# Editing a minibinder against a bacterial plasmid stabilization protein

A tyrosine projects from a helix of this bacterial plasmid stabilization protein, beside a patch of leucine and isoleucine side chains. Charged residues and an exposed strand edge complete the site, which was addressed with an 88-residue minibinder.

Target sequence: MYKIILHKHVIKFYKKAVRDRQDRIEKAIADISENPYHGIHIKKLQGELSTMYRYRIGGVRILYEIHEEIKTVRIKVIESRGQVYK

Starting binder: MSEEELEFMLKVFLRMLGVKDKKEVDFLAKSIVKKGGKFYGYEVKLYKKNGKYVLEFERKDKVREAVFAFKKVKEPSIVKLEIIIEEE

A model of the two together, with the target as the first chain:
């Protein structure tokens, strides 16, 4: 099980979210801590972000780095994808 | 650390330990915050170390129900779950 590092803005995002979104964020962080490399919601990013991974569920995107030597995941960004609706 | 932040960390830890039901996660997290100290035979400790918050679950007894709640832990002595909140 991996240690989790959260930036303050991740907590701020969580506090502003409705309970259903809070539930998804909680689940996402737990999934990442259990296995940050693989999962139905997980992809390794490419290009300039090739050191990062992405967890996506229900309009929420979480970007994180894995520091395997210290068995730690750093949650870098959490954001909503609801900015553009069609 | 606010009480809401502590509840958030506890909810994540409960899910990591295998508590799946949202209502049960919410109830247990609130119970630990209000009563402190114990959860399924574990002593719950929150402390600050080197500017980081560490949440530690330490098993003091061999309660059968506590073993069930911690599906990821086969050894009964100590479960240590760490979440670090970065301050700028």
């Amino acid at each position: 099980m991996y240690k989790i590092i959260l930036h303050k803005h991740v907590i701020k995002f969580y506090k502003k979210a409705v309970r259903d979104r809070q539930d998804r964020i909680e689940k996402a962080i737990a999934d990442i801590s259990e296995n940050p490399y693989h999962g139905i919601h997980i992809k390794k990013l490419q290009g300039e972000l090739s050191t990062m991974y992405r967890y996506r569920i229900g309009g929420v995107r979480i970007l994180y780095e894995i520091h395997e030597e210290i068995k730690t995941v750093r949650i870098k960004v959490i954001e909503s994808r609801g900015q553009v609706y069609k | 650390m606010s009480e809401e932040e502590l509840e958030f960390m506890l909810k994540v830890f409960l899910r990591m330990l295998g508590v799946k039901d949202k209502k049960e996660v919410d109830f247990l997290a609130k119970s630990i915050v209000k009563k402190g100290g114990k959860f399924y035979g574990y002593e719950v400790k929150l402390y600050k170390k080197n500017g980081k918050y560490v949440l530690e679950f330490e098993r003091k007894d061999k309660v059968r129900e506590a073993v069930f709640a911690f599906k990821k832990v086969k050894e009964p002595s100590i479960v240590k779950l760490e979440i670090i909140i970065e301050e700028e």

All structures were modelled, and every statement about binding is a prediction drawn from them, not a measurement.

In the starting model, binder helix 1 laid F8 against the target's L6, I11, Y14, E26 and I29, while binder R15 formed salt bridges with target D23 and E26. Binder strand 3 paired with the backbone of target I4 and L6. Each candidate was made by editing the best design so far and was compared with it.

## Candidate 1: E7L

E7L left predicted affinity essentially unchanged. Neither glutamate nor leucine at this helix 1 position made steady contact with the target, so the added hydrophobic surface presumably had no partner. Binder L81 lost its contact with target M1, and the edit was not kept.

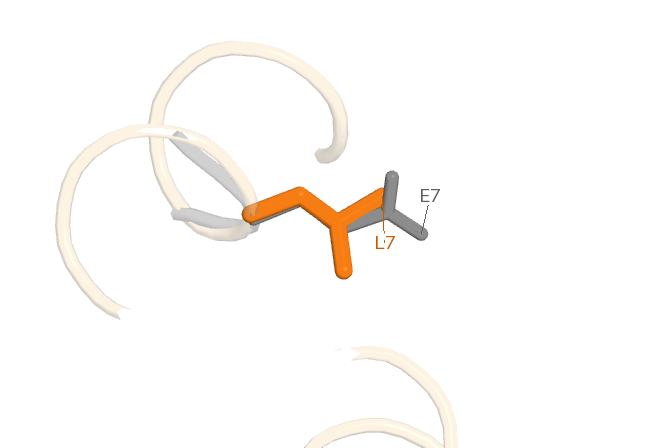
Binder edit E7L, with the old side chain gray and the new one orange; target residues, blue in close-ups, are too distant to appear. Only one of the repeated predictions is pictured each time, with dashes for its possible hydrogen bonds; only those that persist from model to model count as bonds in the text.

## Candidate 2: V12I

V12I was predicted to be neutral. In helix 1, valine had rested against target E26 and I29, whereas the slightly larger isoleucine touched only I29. The starting design remained the best so far.

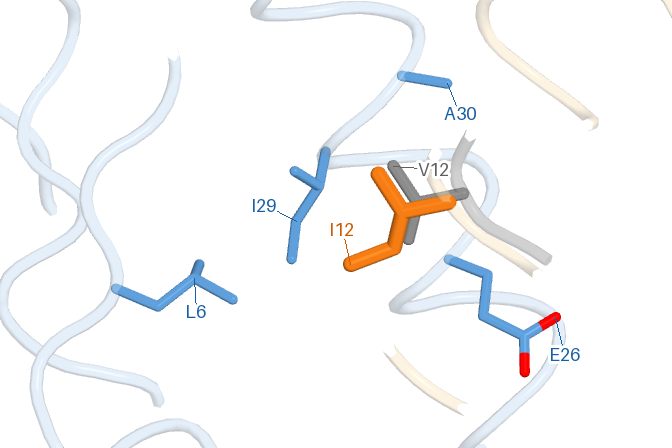
Binder edit V12I with target L6, E26, I29 and A30.

## Candidate 3: M16Q/K72E/S77N/L81Q

M16Q/K72E/S77N/L81Q gave a better predicted binder. In helix 1, Q16 preserved methionine's packing against target M1 and A30 and formed a hydrogen bond to S33. In strand 3, Q81 exchanged leucine's contact with target M1 for a hydrogen bond to the Y2 backbone. The binder's loop residues E72 and N77 had no lasting target contacts.

Elsewhere, binder F8, I78 and I83 gained packing against target I25, M1 and I4, respectively. Glutamine's amide may suit these polar partners, although no edit was tested alone. All four were carried forward.

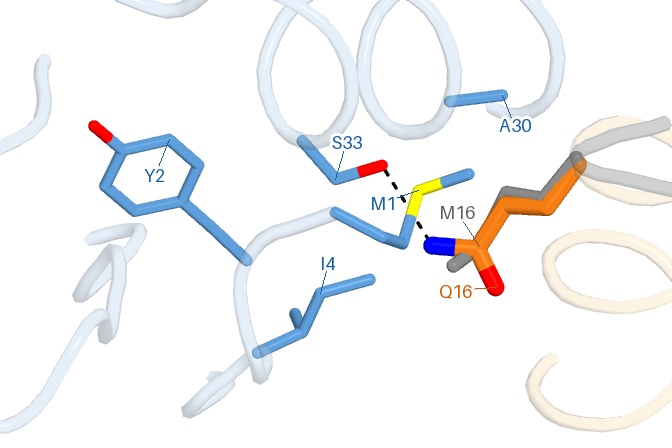
Binder edit M16Q with target M1, Y2, I4, A30 and S33.

## Candidate 4: E5Y/R15L/E82L/E88R

With E5Y/R15L/E82L/E88R, predicted affinity decreased sharply. In helix 1, E5 had formed salt bridges with target K8 and K15, and R15 with target D23 and E26. Binder E82 had paired with the backbone of target I4, while the terminal E88 only grazed the site. Tyrosine and leucine cannot supply those salt bridges, but the complex could not be modelled reliably, so the cause remained uncertain. The edits were discarded.

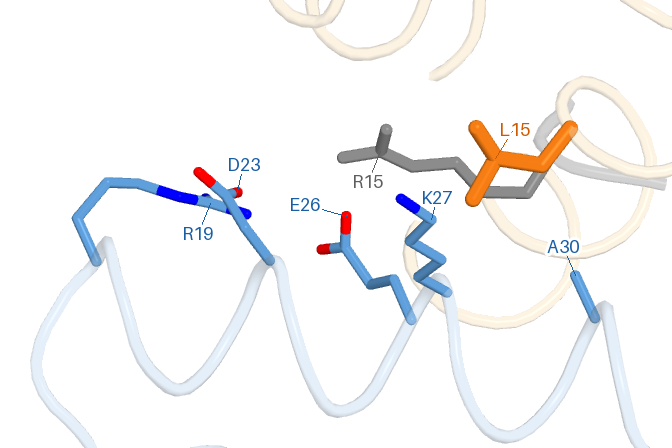
Binder edit R15L with target R19, D23, E26, K27 and A30.

## Candidate 5: V12I

V12I, now made in candidate 3, increased predicted affinity. Valine had contacted only target I29 in this background, and isoleucine reached L6 as well, probably filling the hydrophobic patch more completely. It had not reached L6 in candidate 2, which illustrates how an edit's effect can depend on the surrounding sequence. I12 was retained.

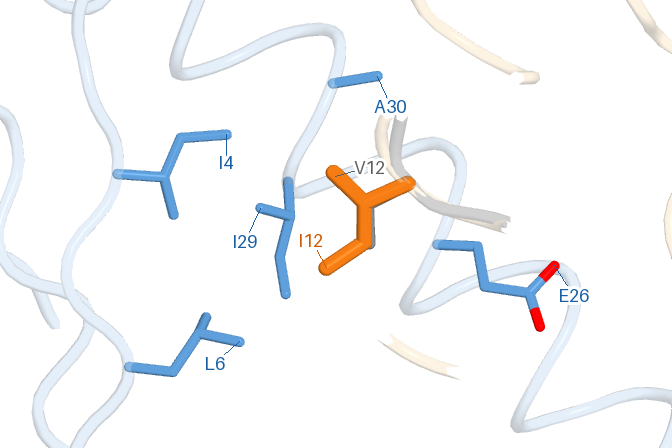
Binder edit V12I with target I4, L6, E26, I29 and A30.

## Candidate 6: M9G/N50D/F70H

M9G/N50D/F70H was predicted to be beneficial. Binder M9 in helix 1 had only brushed target L6, and glycine made no steady contact. Positions 50, in a loop, and 70, in helix 3, engaged the target neither before nor after.

Near the binder's end, E86 gained packing against target H7 but lost packing against R74 and a backbone hydrogen bond with K8, while binder E88 settled against target K8. These shifts do not clearly explain the gain. This became the best design so far.

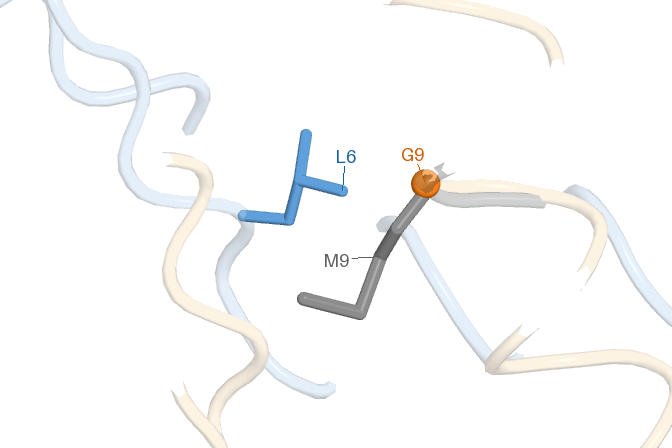
Binder edit M9G beside target L6.

## Candidate 7: S2A/K20R/Q81R/E82D

S2A/K20R/Q81R/E82D produced a much poorer predicted binder. In strand 3, R81 kept the hydrogen bond to target Y2 and touched M1, but the shorter D82 lost packing against target K3 and backbone pairing with I4. In the loops, R20 lost the backbone hydrogen bond to target K27, and A2 lost a faint contact with target K15.

Binder I12 and I83 also withdrew from target L6. A loosened strand pairing is one plausible cause, and none of the edits was kept.

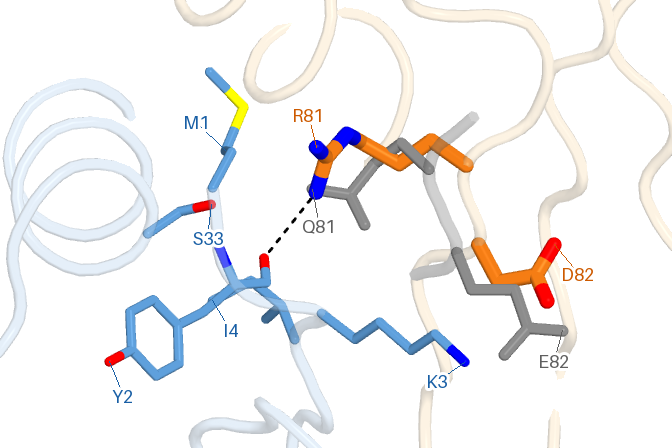
Binder edits Q81R/E82D with target M1, Y2, K3, I4 and S33.

## Candidate 8: V25I/S31K/V63T/A69G

Predicted affinity held level with V25I/S31K/V63T/A69G. Of these positions in helices 2 and 3, only V25 had even grazed the target, at R19 and E26, and none of the replacements engaged it. Binder K20 and E88 lost their contacts at no evident cost. Candidate 6 stayed in place.

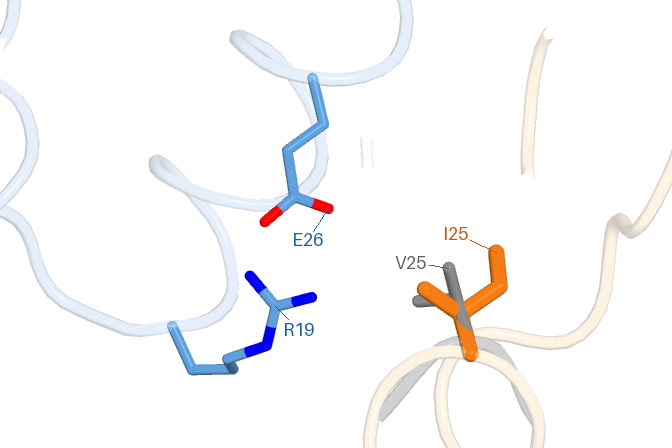
Binder edit V25I with target R19 and E26.

## Candidate 9: E4D/R15Q/K20Y

E4D/R15Q/K20Y was predicted to be strongly deleterious. In helix 1, the shorter D4 scarcely reached target K15, and neutral Q15 gave up the salt bridges to target D23 and E26. Loop residue Y20 lost the hydrogen bond to target K27.

Binder K11 and K22 took over the acidic partners, but binder F8, I12 and E82 lost contact with target V10, L6 and K3, respectively. The penalty may reflect these combined losses. The set was dropped.

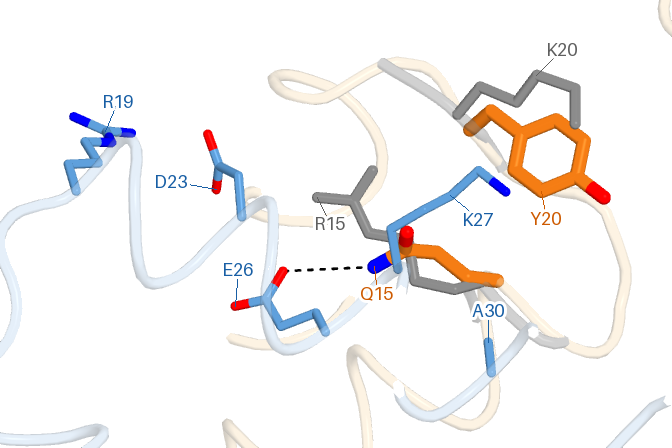
Binder edits R15Q/K20Y with target R19, D23, E26, K27 and A30.

## Candidate 10: I12A/R15E/Q16N/Q81N

I12A/R15E/Q16N/Q81N greatly decreased predicted affinity and was not adopted. No dependable arrangement of the complex emerged, leaving only the old contacts to reason from. Alanine would probably fall short of target L6 and I29, and glutamate would face the like charges of target D23 and E26. The shorter asparagines might miss the hydrogen bonds to target S33 and Y2.

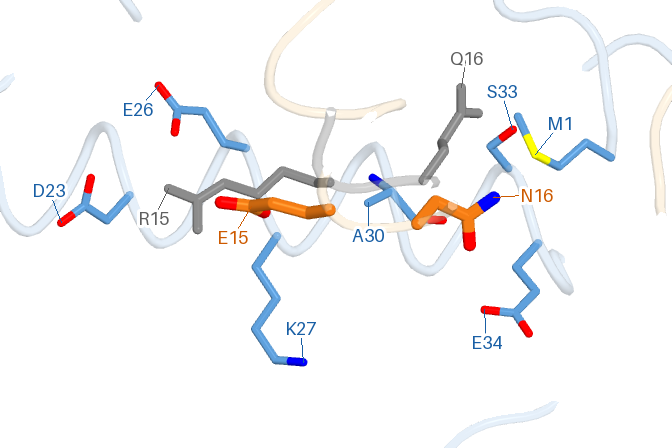
Binder edits R15E/Q16N with target M1, D23, E26, K27, A30 and S33.

## Candidate 11: I78S

I78S made the design a poorer predicted binder. The loop isoleucine had lain against target M1, a contact that small, polar serine did not maintain. Binder Q81 picked up contact with M1, while binder K20 and E88 lost their partners. This single edit suggests that hydrophobic bulk is useful here, and I78 was preserved.

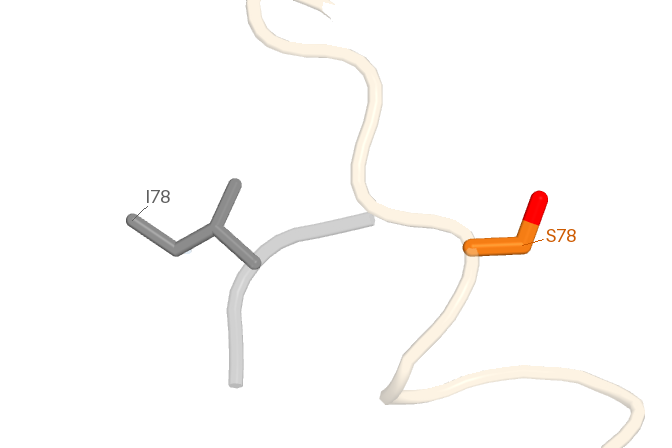
Binder edit I78S, with the old binder laid onto the new pose and no target residue near enough to draw.

## Candidate 12: K11D/R15Y/Q16T/I84L

A large decrease in predicted affinity followed K11D/R15Y/Q16T/I84L. The binder could not be placed with confidence, so its new contacts were unknown. In helix 1, aspartate might repel target E26, tyrosine could not form arginine's salt bridges, and threonine might not reach target S33. In strand 3, I84 had packed against target I5 and paired with I4 and L6. The edits were set aside.

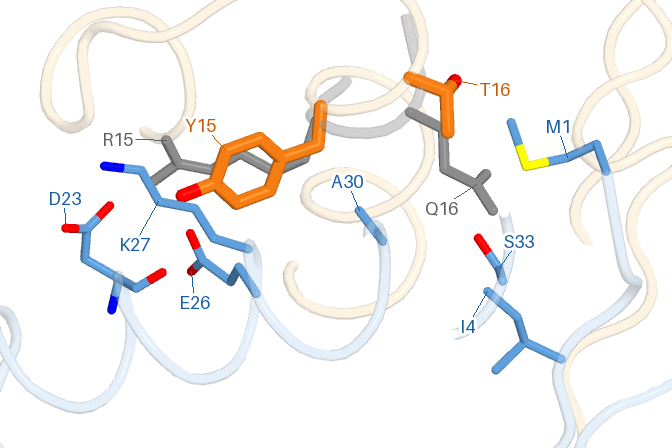
Binder edits R15Y/Q16T laid onto the earlier design's pose, with target M1, D23, E26, K27, A30 and S33.

## Candidate 13: E56V

E56V made no appreciable difference to predicted affinity. This strand 2 position had no stable target contact with either side chain, which probably explains the tolerance. The edit was not carried forward.

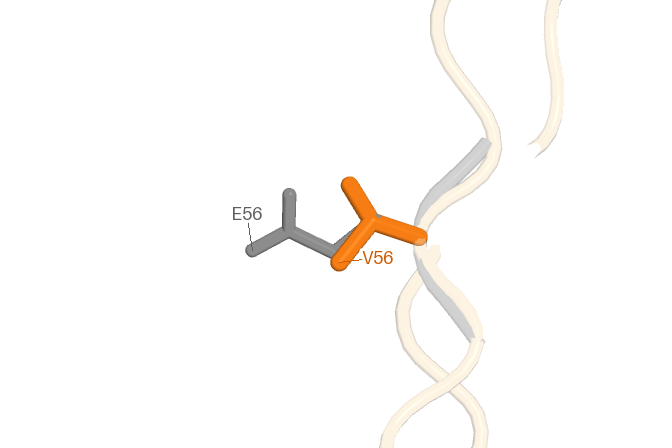
Binder edit E56V, with no target residue close enough to show.

## Candidate 14: E4Q/V25A/I83E/I85L

E4Q/V25A/I83E/I85L yielded a far poorer predicted binder and was rejected. In strand 3, I83 had packed against target I4 and L6, and I85 against target I11. In the binder's helices, E4 had touched target K15 and V25 had been marginal. Placing a carboxylate among hydrophobic residues is costly, making I83E a likely contributor, but neither a trustworthy model nor a single edit was available to confirm it.

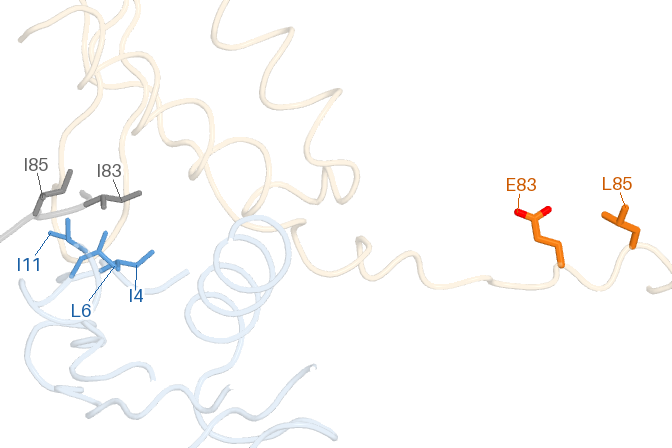
Binder edits I83E/I85L laid onto the earlier design's pose, with target I4, L6 and I11.

## Candidate 15: K11Y/K22P/E86M

K11Y/K22P/E86M was predicted to be deleterious. Y11 in helix 1 lay against target R19 and E26. P22 lost lysine's salt bridge to target D20, and proline may also have disturbed helix 2. M86 preserved the packing and backbone pairing of strand 3 but lost the salt bridge to target R74. Binder F8 and I12 also slipped from target V10 and L6. Lost charge pairs and looser packing may both have mattered, and the edits were not kept.

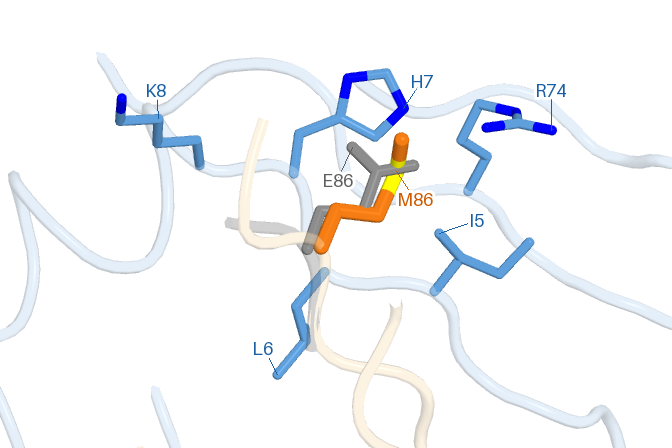
Binder edit E86M with target I5, L6, H7, K8 and R74.

## Candidate 16: F27K

F27K was neutral in the prediction. Despite their different chemistry, neither phenylalanine nor lysine at this helix 2 position engaged the target. Candidate 6 remained the best design so far.

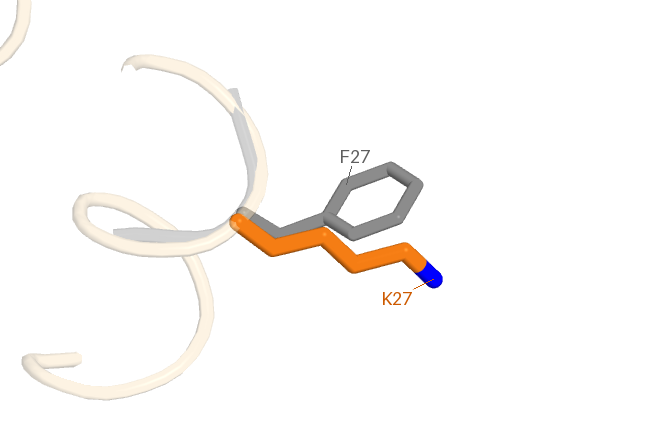
Binder edit F27K, with no target residue within drawing distance.

## Candidate 17: R15S/D26F/I84W/E88D

R15S/D26F/I84W/E88D left predicted affinity about the same. S15 in helix 1 lost the salt bridges to target D23 and E26, and F26 in helix 2 lost that to target R19. The terminal D88 only skimmed the target, while W84 maintained strand pairing and packing against target I5.

Binder K22 switched from target D20 to E26, and binder E86 gained a hydrogen bond to target H7. These changes, or the larger tryptophan, may have compensated. Binder R15 was thus replaceable in this setting, although the set was not adopted.

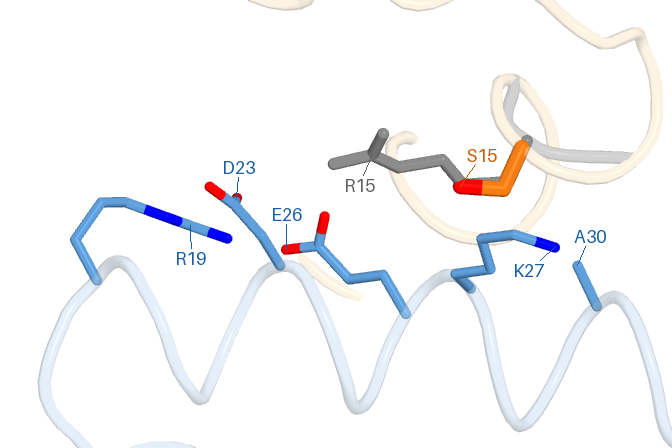
Binder edit R15S with target R19, D23, E26, K27 and A30.

## Candidate 18: K11L

K11L decreased predicted affinity steeply. In helix 1, lysine had packed against target E26, close to the like charge of R19. Leucine removed that repulsion and touched target Y14 and E26, and binder E5 and E87 gained salt bridges to target K8.

However, binder F8, I12 and K20 lost contact with target V10, L6 and K27, respectively. Lysine may help seat the helix beside the acidic E26, and it was retained.

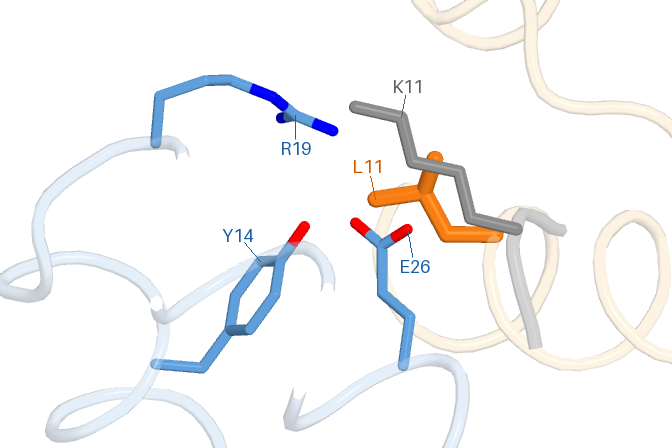
Binder edit K11L with target Y14, R19 and E26.

## Candidate 19: S2T

S2T was predicted to be neutral and was not kept. Serine and threonine, both small hydroxyl residues, merely brushed target K15 from the binder's opening loop. Binder E88 lost its packing against target K8 without evident penalty.

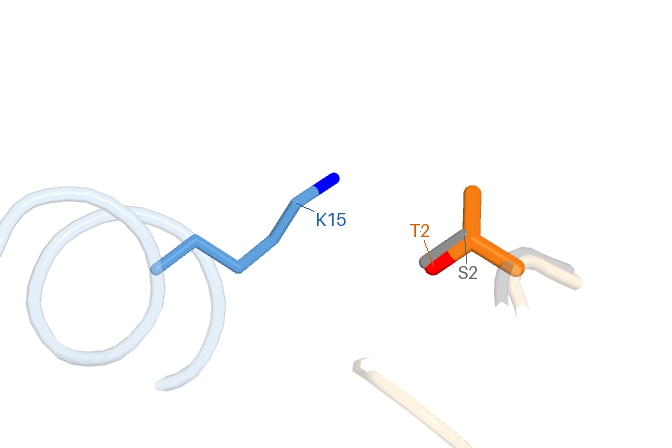
Binder edit S2T beside target K15.

## The final design: M9G/V12I/M16Q/N50D/F70H/K72E/S77N/L81Q

Candidate 6, which inherited the edits of candidates 3 and 5, was the best overall. It was a far better predicted binder than the starting design, with a confidently modelled interface.

Final binder: MSEEELEFGLKIFLRQLGVKDKKEVDFLAKSIVKKGGKFYGYEVKLYKKDGKYVLEFERKDKVREAVFAHKEVKEPNIVKQEIIIEEE

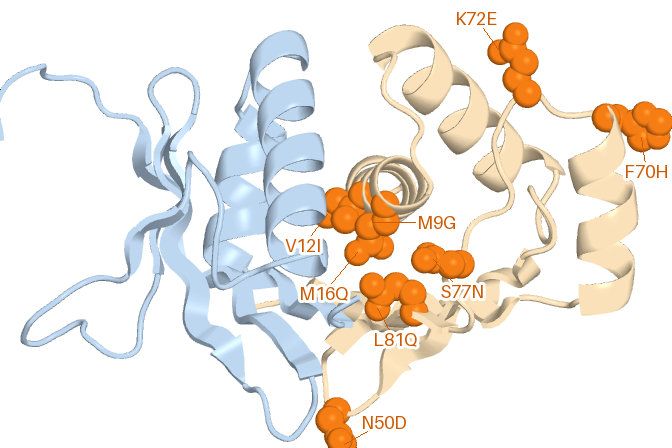
The final complex, with the target pale blue, the binder pale orange and side chains that differ from the start as orange spheres.

## What this target wants from a binder

The predictions favor a helix with a hydrophobic centre: aromatic F8 against target Y14 and its aliphatic neighbours, and I12 spanning target L6 and I29. Beside it, they favor a strand paired to the target through binder positions 82, 84 and 86, with hydrophobic side chains at 83 and 85. A hydrophobic residue at binder position 78 covers target M1.

Around this centre, the favored residues are polar. Lysine at binder position 11 has the most direct support. Glutamines at 16 and 81, and K22 and E86 opposite target D20 and R74, were tested only in combinations. Binder R15 complements target D23 and E26, although one combination tolerated its loss.

The predictions argue against leucine at 11 and serine at 78 and, less certainly, against charge at 83, proline at 22, a shorter side chain at 82, or acidic residues facing target E26. Edits away from the interface were mostly predicted to be neutral.